Scientist: Which surface of the target, a stress-response A/B barrel domain-containing protein from Sporothrix, does this nanobody cover?

Target: MTITHVVLLQFKDSADAEGLKAGLEQFLNLTQTCVHPTTQKPYVLSMQGGKDTSIEHFQNGHTHAFVAEFATVEDLEYYVKEDPVHQAFLRDTFPLVEKITTMNFESGKL

Starting nanobody: QVQLQESGGGLVQAGGSLRLSCAASGNSSALNIAGWYRQAPGKEREFVAAILSYGTTVYADSVKGRFTISRDNAKNTVYLQMNSLKPEDTAVYYCASLSNGYWGQGTQVTVSS

Predicted structure:
């Protein structure tokens, strides 16, 4: 059963649009660039995301959302705690971030 | 409601050190993802450092190797140790709760040449 990892981000209004887009394209590409230290193979099963297009205005200031999937809790833990490609992405992104919300779940576990 | 209180700013000579503190009240998880930013007069606010939920730290290139962010969860406090200070580090330093989107009122750091 997969683990779903949800990230909501608020980027500052003055962020350079081209630089932000390029950085977020790298975020989507983590499915190819993040590899497991033991197998040396990709382990992020999917990454979807984009700019908010809501019309109800309940996004609480978040500008972008991303949804990733992992096969195991162990893979998610490696991703958030240790993966050097993910850490490099955070280094490039956090200068532009004003708020972040994350949530993890297994589908159907209520 | 989360409130953030910065302290530890002041006047220091170039090459000196300061330690900034940011104490959070109202929510014990307010600093789970926290950061320091700074704004010099007439300039845009810029990122300095962040500490994530699992202790990963991120630094702006301009402060890497000189500044250290840390967190004391028992005191609900985040610190910024600033070493080898330069006049260009002069700014108001703001603590931010990135997990909640709250910002402190700032503490002045002035580095004399």
């Amino acid at each position: 059963m997969t683990i779903t990892h949800v990230v909501l981000l608020q980027f500052k209004d003055s962020a350079d649009a081209e630089g932000l887009k390029a950085g977020l394209e790298q975020f989507l590409n983590l499915t190819q660039t993040c590899v497991h230290p033991t197998t040396q193979k990709p382990y992020v099963l999917s990454m979807q995301g984009g700019k908010d297009t809501s019309i109800e205005h309940f996004q609480n200031g978040h500008t972008h959302a991303f949804v990733a999937e992992f096969a195991t809790v162990e893979d998610l833990e490696y991703y958030v705690k240790e993966d050097p490609v993910h850490q490099a992405f955070l280094r490039d992104t956090f200068p532009l971030v004003e708020k972040i919300t994350t949530m993890n779940f297994e589908s159907g576990k209520l | 409601q989360v409130q953030l209180q910065e302290s530890g700013g002041g006047l220091v000579q170039a090459g000196g050190s300061l330690r900034l503190s940011c104490a959070a009240s109202g929510n014990s998880s307010a600093l789970n993802i926290a950061g320091w930013y700074r704004q010099a007069p007439g300039k845009e606010r810029e990122f300095v450092a962040a500490i994530l939920s699992y202790g990963t730290t991120v630094y702006a290139d301009s402060v890497k190797g000189r500044f250290t962010i840390s967190r004391d969860n028992a005191k609900n406090t985040v610190y910024l140790q600033m070493n080898s200070l330069k006049p260009e580090d002069t700014a108001v330093y703001y603590c931010a709760s990135l997990s909640n989107g709250y910002w402190g009122q700032g503490t002045q750091v002035t580095v004399s040449s």

Colleague: It covers a helical stretch and the neighbouring strand. Every structure and binding effect described here is a computed prediction, not a measurement. Numbering is sequential, not an antibody scheme.

Binder Ile33, Phe47, Ala50, Leu52 and Leu98 surround target Phe94. CDR2 lies along the helical stretch, CDR3 makes a backbone hydrogen bond with target Ile100, and framework Arg45 forms a salt bridge with target Glu98.

Scientist: What does Thr56Phe do in the binder's CDR2?

Colleague: Predicted affinity is higher, making this the running best. Threonine touches target Gln87; the ring also reaches Leu90, plausibly burying more nonpolar surface. Binder Tyr54 gains a hydrogen bond to target Val80's backbone.

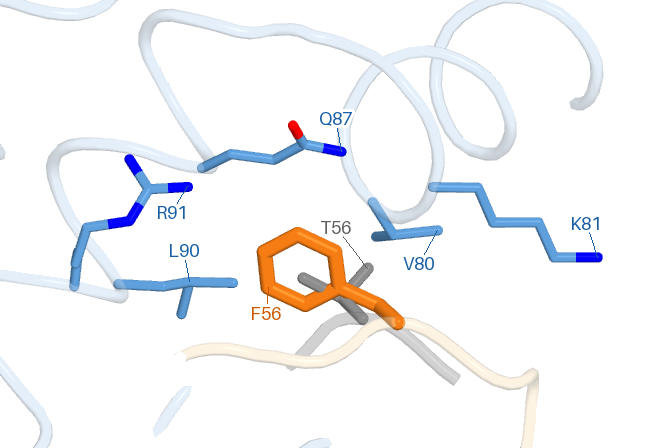
Thr56Phe, with the old side chain gray, the new orange, and target Val80, Lys81, Gln87, Leu90 and Arg91 blue. Throughout, dashed lines are the polar contacts of just the one model drawn; the text follows the consensus of the predictions, so the two can differ.

Scientist: And Ser97Asp with Gly101Met, in CDR3?

Colleague: That variant ranks lower. Both original residues only graze the target. Methionine meets target Gln10 and Lys99, but aspartate finds no stable partner, perhaps repelled by target Glu98. Two framework contacts also disappear: Tyr37's hydrogen bond to target Phe94's backbone, and Trp103's packing against target Glu98.

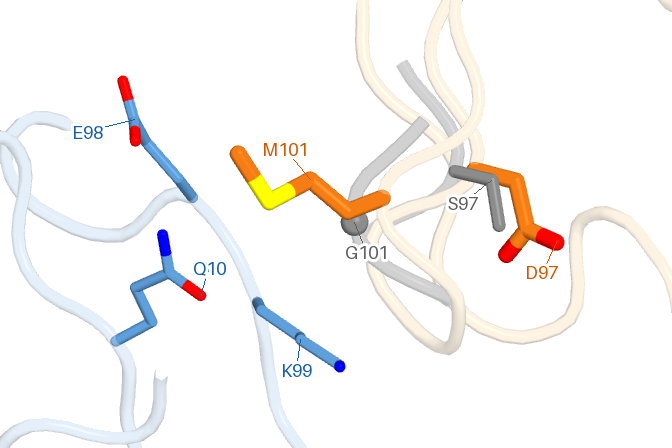
Ser97Asp and Gly101Met near target Gln10, Glu98 and Lys99.

Scientist: What about Ile33Leu in CDR1, with Gly101Leu?

Colleague: It ranks far lower, with no reliable placement of the binder. Ile33 normally rests against target Phe94 and Ile100, so its shape may matter, but either mutation could be responsible.

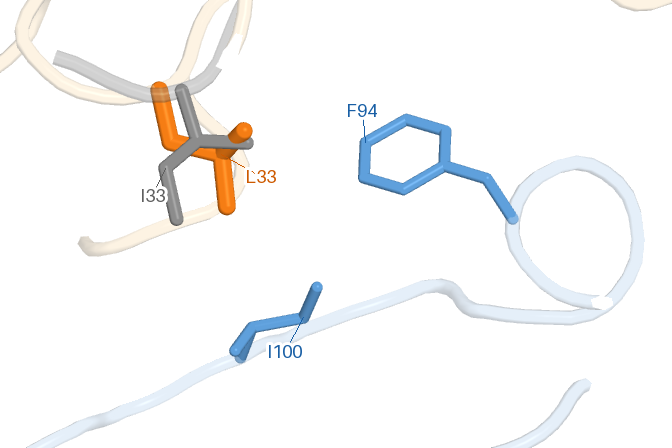
Ile33Leu beside target Phe94 and Ile100.

Scientist: How do Leu52Arg in CDR2 and Leu98Ile in CDR3 fare?

Colleague: Predicted affinity is much lower. Arginine keeps target Phe94 and adds Leu90, putting charge near nonpolar groups. Isoleucine retains the backbone bond but shifts from target Phe94 and Glu98 to Lys99 and Ile100. Either could hurt, and the same two framework contacts vanish.

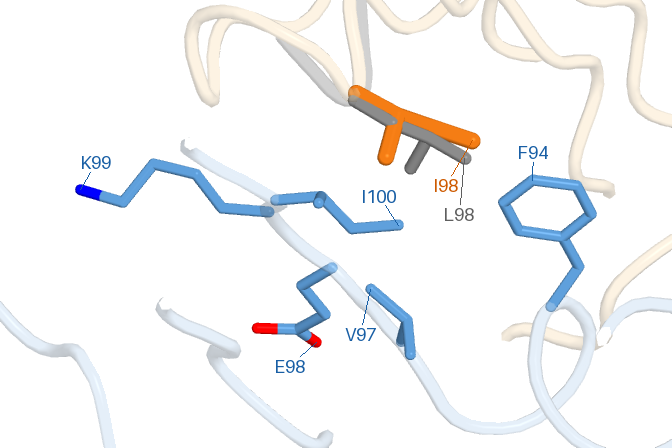
Leu98Ile with target Phe94, Glu98, Lys99 and Ile100.

Scientist: Suppose Ser97Ile accompanies Leu98Phe?

Colleague: The pair ranks lower. Phenylalanine keeps leucine's contacts and adds target Val97, while isoleucine loses serine's faint touch on target Glu98. Those framework contacts go again, suggesting that extra bulk shifts the binder.

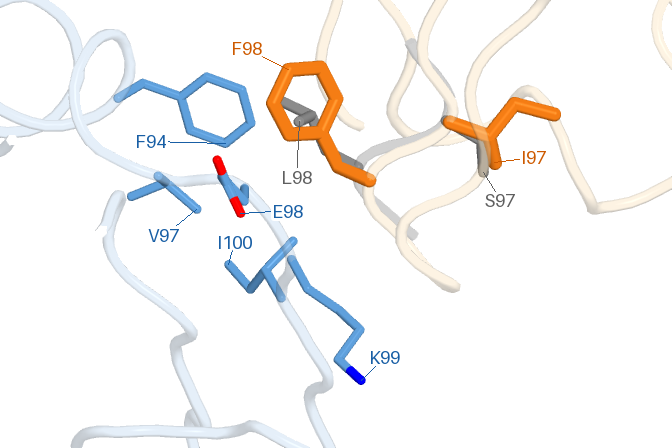
Ser97Ile and Leu98Phe near target Phe94, Val97 and Glu98.

Scientist: What happens with Tyr54Trp and Val58Thr in CDR2?

Colleague: The variant ranks higher, and both mutations carry forward. Tryptophan loses tyrosine's hydrogen bond but still lies against target Val80 and Lys81, which its larger ring may cover better. Threonine, like valine, contacts target Arg91 and Phe94.

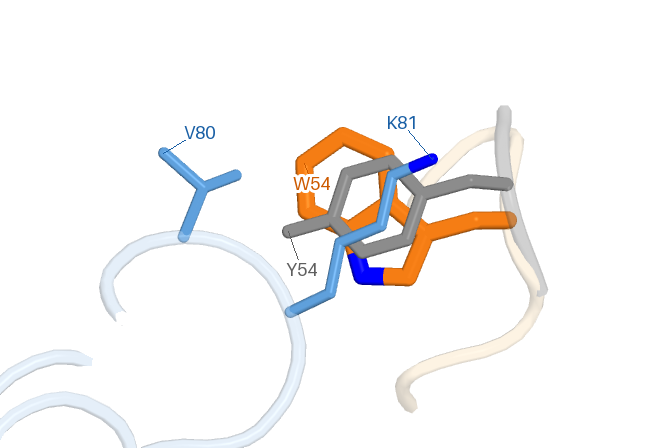
Tyr54Trp beside target Val80 and Lys81.

Scientist: And Ile33Val with Phe56Thr?

Colleague: Predicted affinity is lower. Valine keeps target Phe94 but loses Ile100. Threonine merely brushes target Lys81, whereas phenylalanine in the running best spans target Gln87, Leu90, Arg91 and Phe94. Lost packing at either site could explain it, as could lost framework hydrogen bonds.

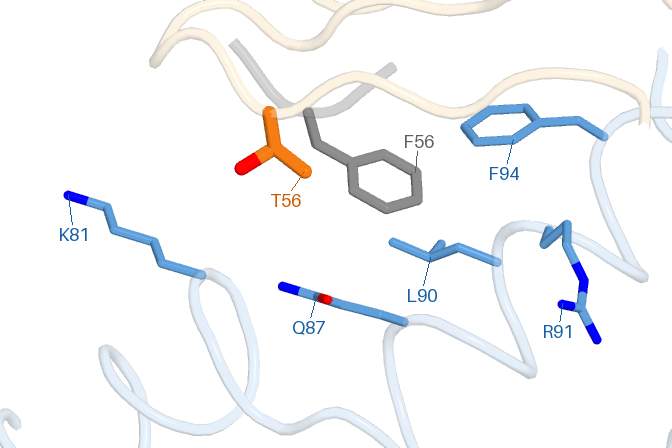
Phe56Thr with target Lys81, Gln87, Leu90, Arg91 and Phe94.

Scientist: What does Tyr54's replacement become with Trp54Asp alone?

Colleague: This ranks far lower, and no dependable complex emerges. A short, charged side chain probably cannot replace the ring's packing against target Val80 and Lys81, even with lysine's opposite charge nearby.

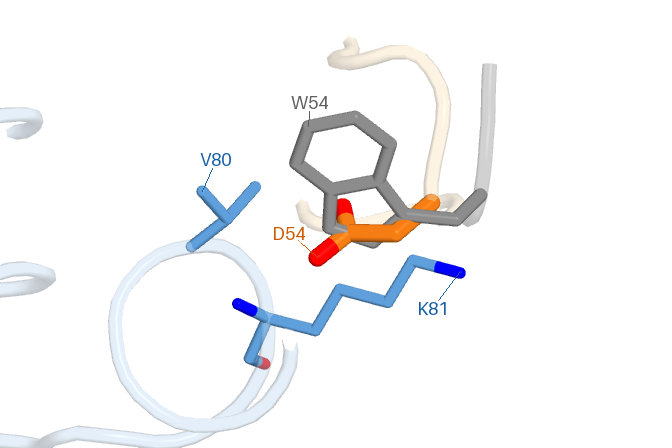
Trp54Asp laid onto the earlier design's pose, beside target Val80 and Lys81.

Scientist: How about Phe56Asn with Ser99Asn?

Colleague: Predicted affinity is higher, giving a new running best. Asn56 trades broad packing for a hydrogen bond to target Lys81's backbone. In CDR3, Asn99 only skims target Ile100, much as serine does. The new bond may outweigh contacts lost here and elsewhere, but neither mutation is isolated.

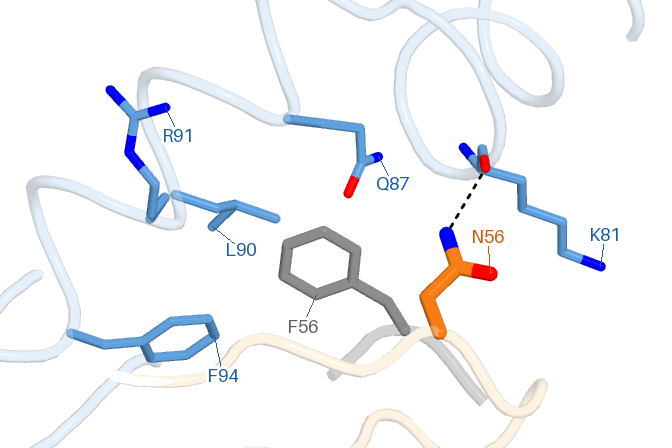
Phe56Asn with target Lys81, Gln87, Leu90, Arg91 and Phe94.

Scientist: What follows from Leu52Ile and Trp54Ile?

Colleague: Together they rank much lower. Position 52 loses its light touch on target Leu90, and position 54 keeps target Lys81 but loses Val80. Hydrophobicity without the same reach seems insufficient.

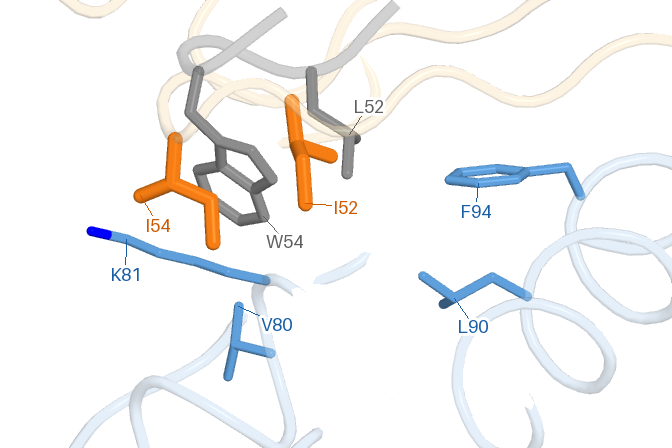
Leu52Ile and Trp54Ile near target Val80, Lys81, Leu90 and Phe94.

Scientist: And Trp54Tyr, plus Asn100Glu in CDR3?

Colleague: Predicted affinity is far lower. Tyrosine still meets target Val80 and Lys81, and glutamate, like asparagine, scarcely reaches target Lys99. The contacts don't explain the drop.

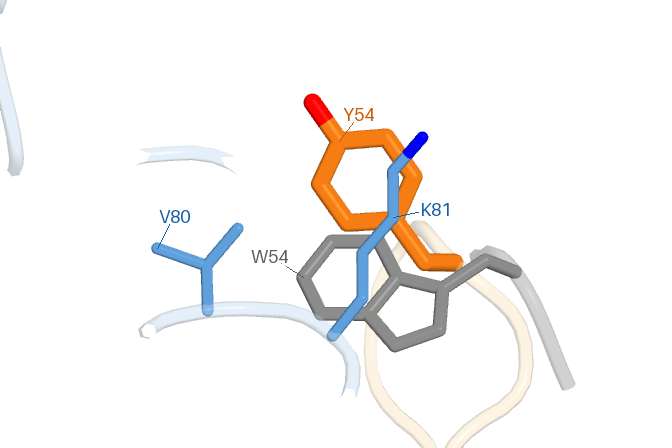
Trp54Tyr beside target Val80 and Lys81.

Scientist: What about Ile33Thr, with Ala50Gly in CDR2?

Colleague: That also ranks far lower. Position 33 switches from target Ile100 to Phe94, while glycine gives up most of alanine's contact with that ring. Both remove nonpolar material, probably loosening the fit around this patch.

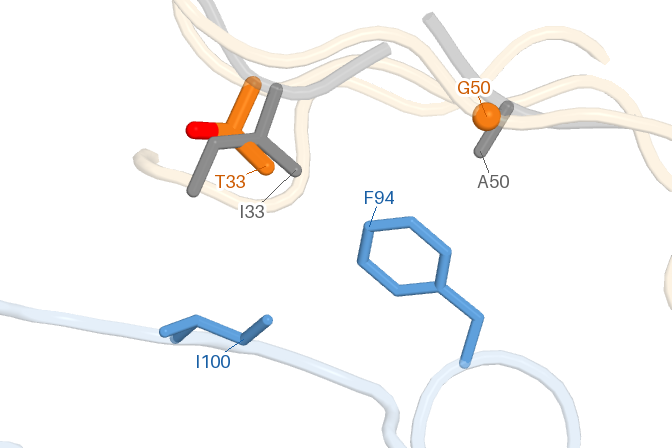
Ile33Thr and Ala50Gly near target Phe94 and Ile100.

Scientist: How does CDR3 respond to Leu98Pro and Asn100Ser?

Colleague: The variant ranks much lower and has no trustworthy bound arrangement. Binder Asn100 hardly engages the target, whereas Leu98 supplies packing and the backbone bond to target Ile100. Proline restricts the backbone and lacks an amide hydrogen, making it the likelier cause.

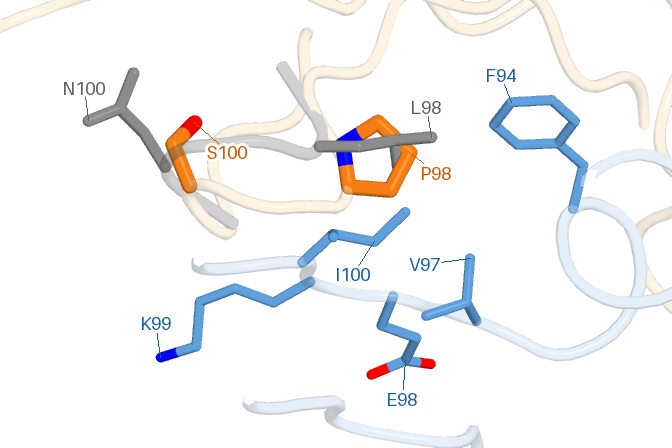
Leu98Pro and Asn100Ser laid onto the earlier design's pose, near target Phe94, Lys99 and Ile100.

Scientist: What does Trp54Tyr do by itself?

Colleague: Predicted affinity is much lower, although both rings contact target Val80 and Lys81. This isolates tryptophan's advantage in the running best, perhaps from its broader surface.

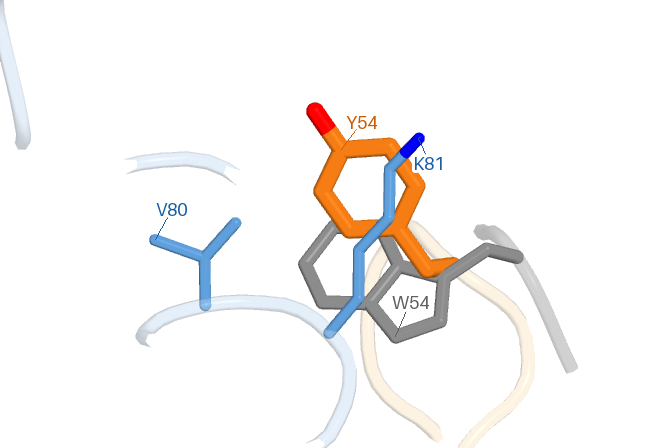
Trp54Tyr with target Val80 and Lys81.

Scientist: And Leu98Thr alone?

Colleague: It ranks far lower, without a reliable docking position. Threonine could still offer the backbone bond, so leucine's side-chain fit against target Phe94 and Glu98 appears important too.

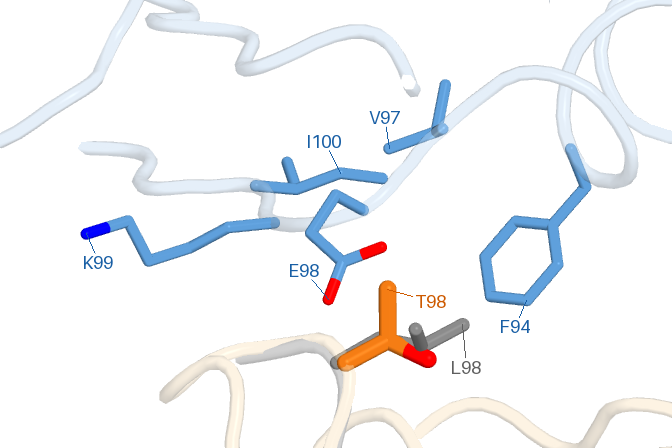
Leu98Thr near target Phe94, Glu98 and Ile100.

Scientist: What about Leu52Ala?

Colleague: Predicted affinity is far lower. Leucine only grazes target Leu90 and Phe94, and alanine makes no lasting contact. That small loss hardly explains the drop; leucine may also support neighbouring binder residues.

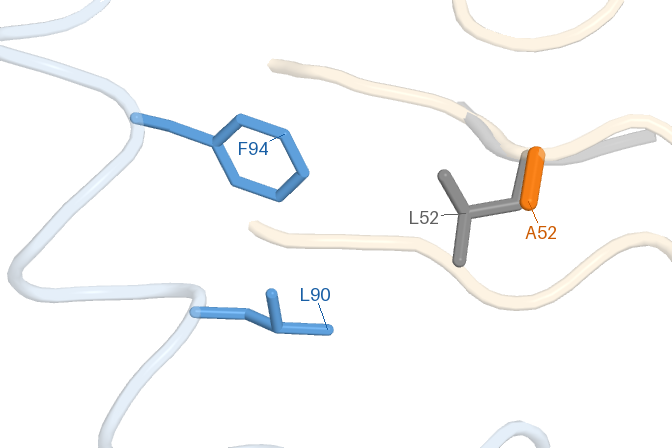
Leu52Ala beside target Leu90 and Phe94.

Scientist: Which design ranks highest overall?

Colleague: The one carrying Tyr54Trp, Thr56Asn, Val58Thr and Ser99Asn. It ranks far higher than the start, with a confidently predicted interface.

Its sequence: QVQLQESGGGLVQAGGSLRLSCAASGNSSALNIAGWYRQAPGKEREFVAAILSWGNTTYADSVKGRFTISRDNAKNTVYLQMNSLKPEDTAVYYCASLNNGYWGQGTQVTVSS

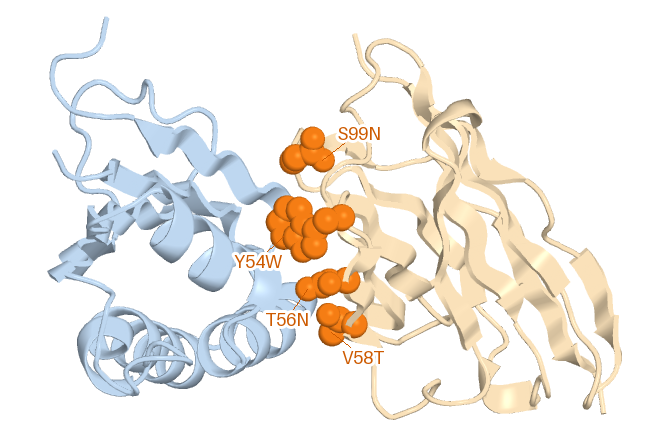
The final complex, target pale blue and binder pale orange, with side chains that differ from the start as orange spheres.

Scientist: So what does this target want from a binder?

Colleague: The predictions favor closely fitted nonpolar side chains around target Phe94 and Ile100: binder Leu98, with its backbone bond, and Leu52, alongside Ile33, Phe47 and Ala50. They favor tryptophan at binder position 54, against target Val80 and Lys81. Position 56 accommodates either aromatic packing or an asparagine bonding to target Lys81's backbone, the latter ranking higher together with binder Asn99. Framework Glu44 and Arg45, never varied, form salt bridges with target Lys12 and Glu98 respectively.

The predictions disfavor shrinking binder positions 52 or 54 and replacing Leu98. Every variant altering Ile33 or Ala50 also ranks lower, though always with two mutations. Extra CDR3 contacts appear unhelpful when framework contacts are lost in exchange.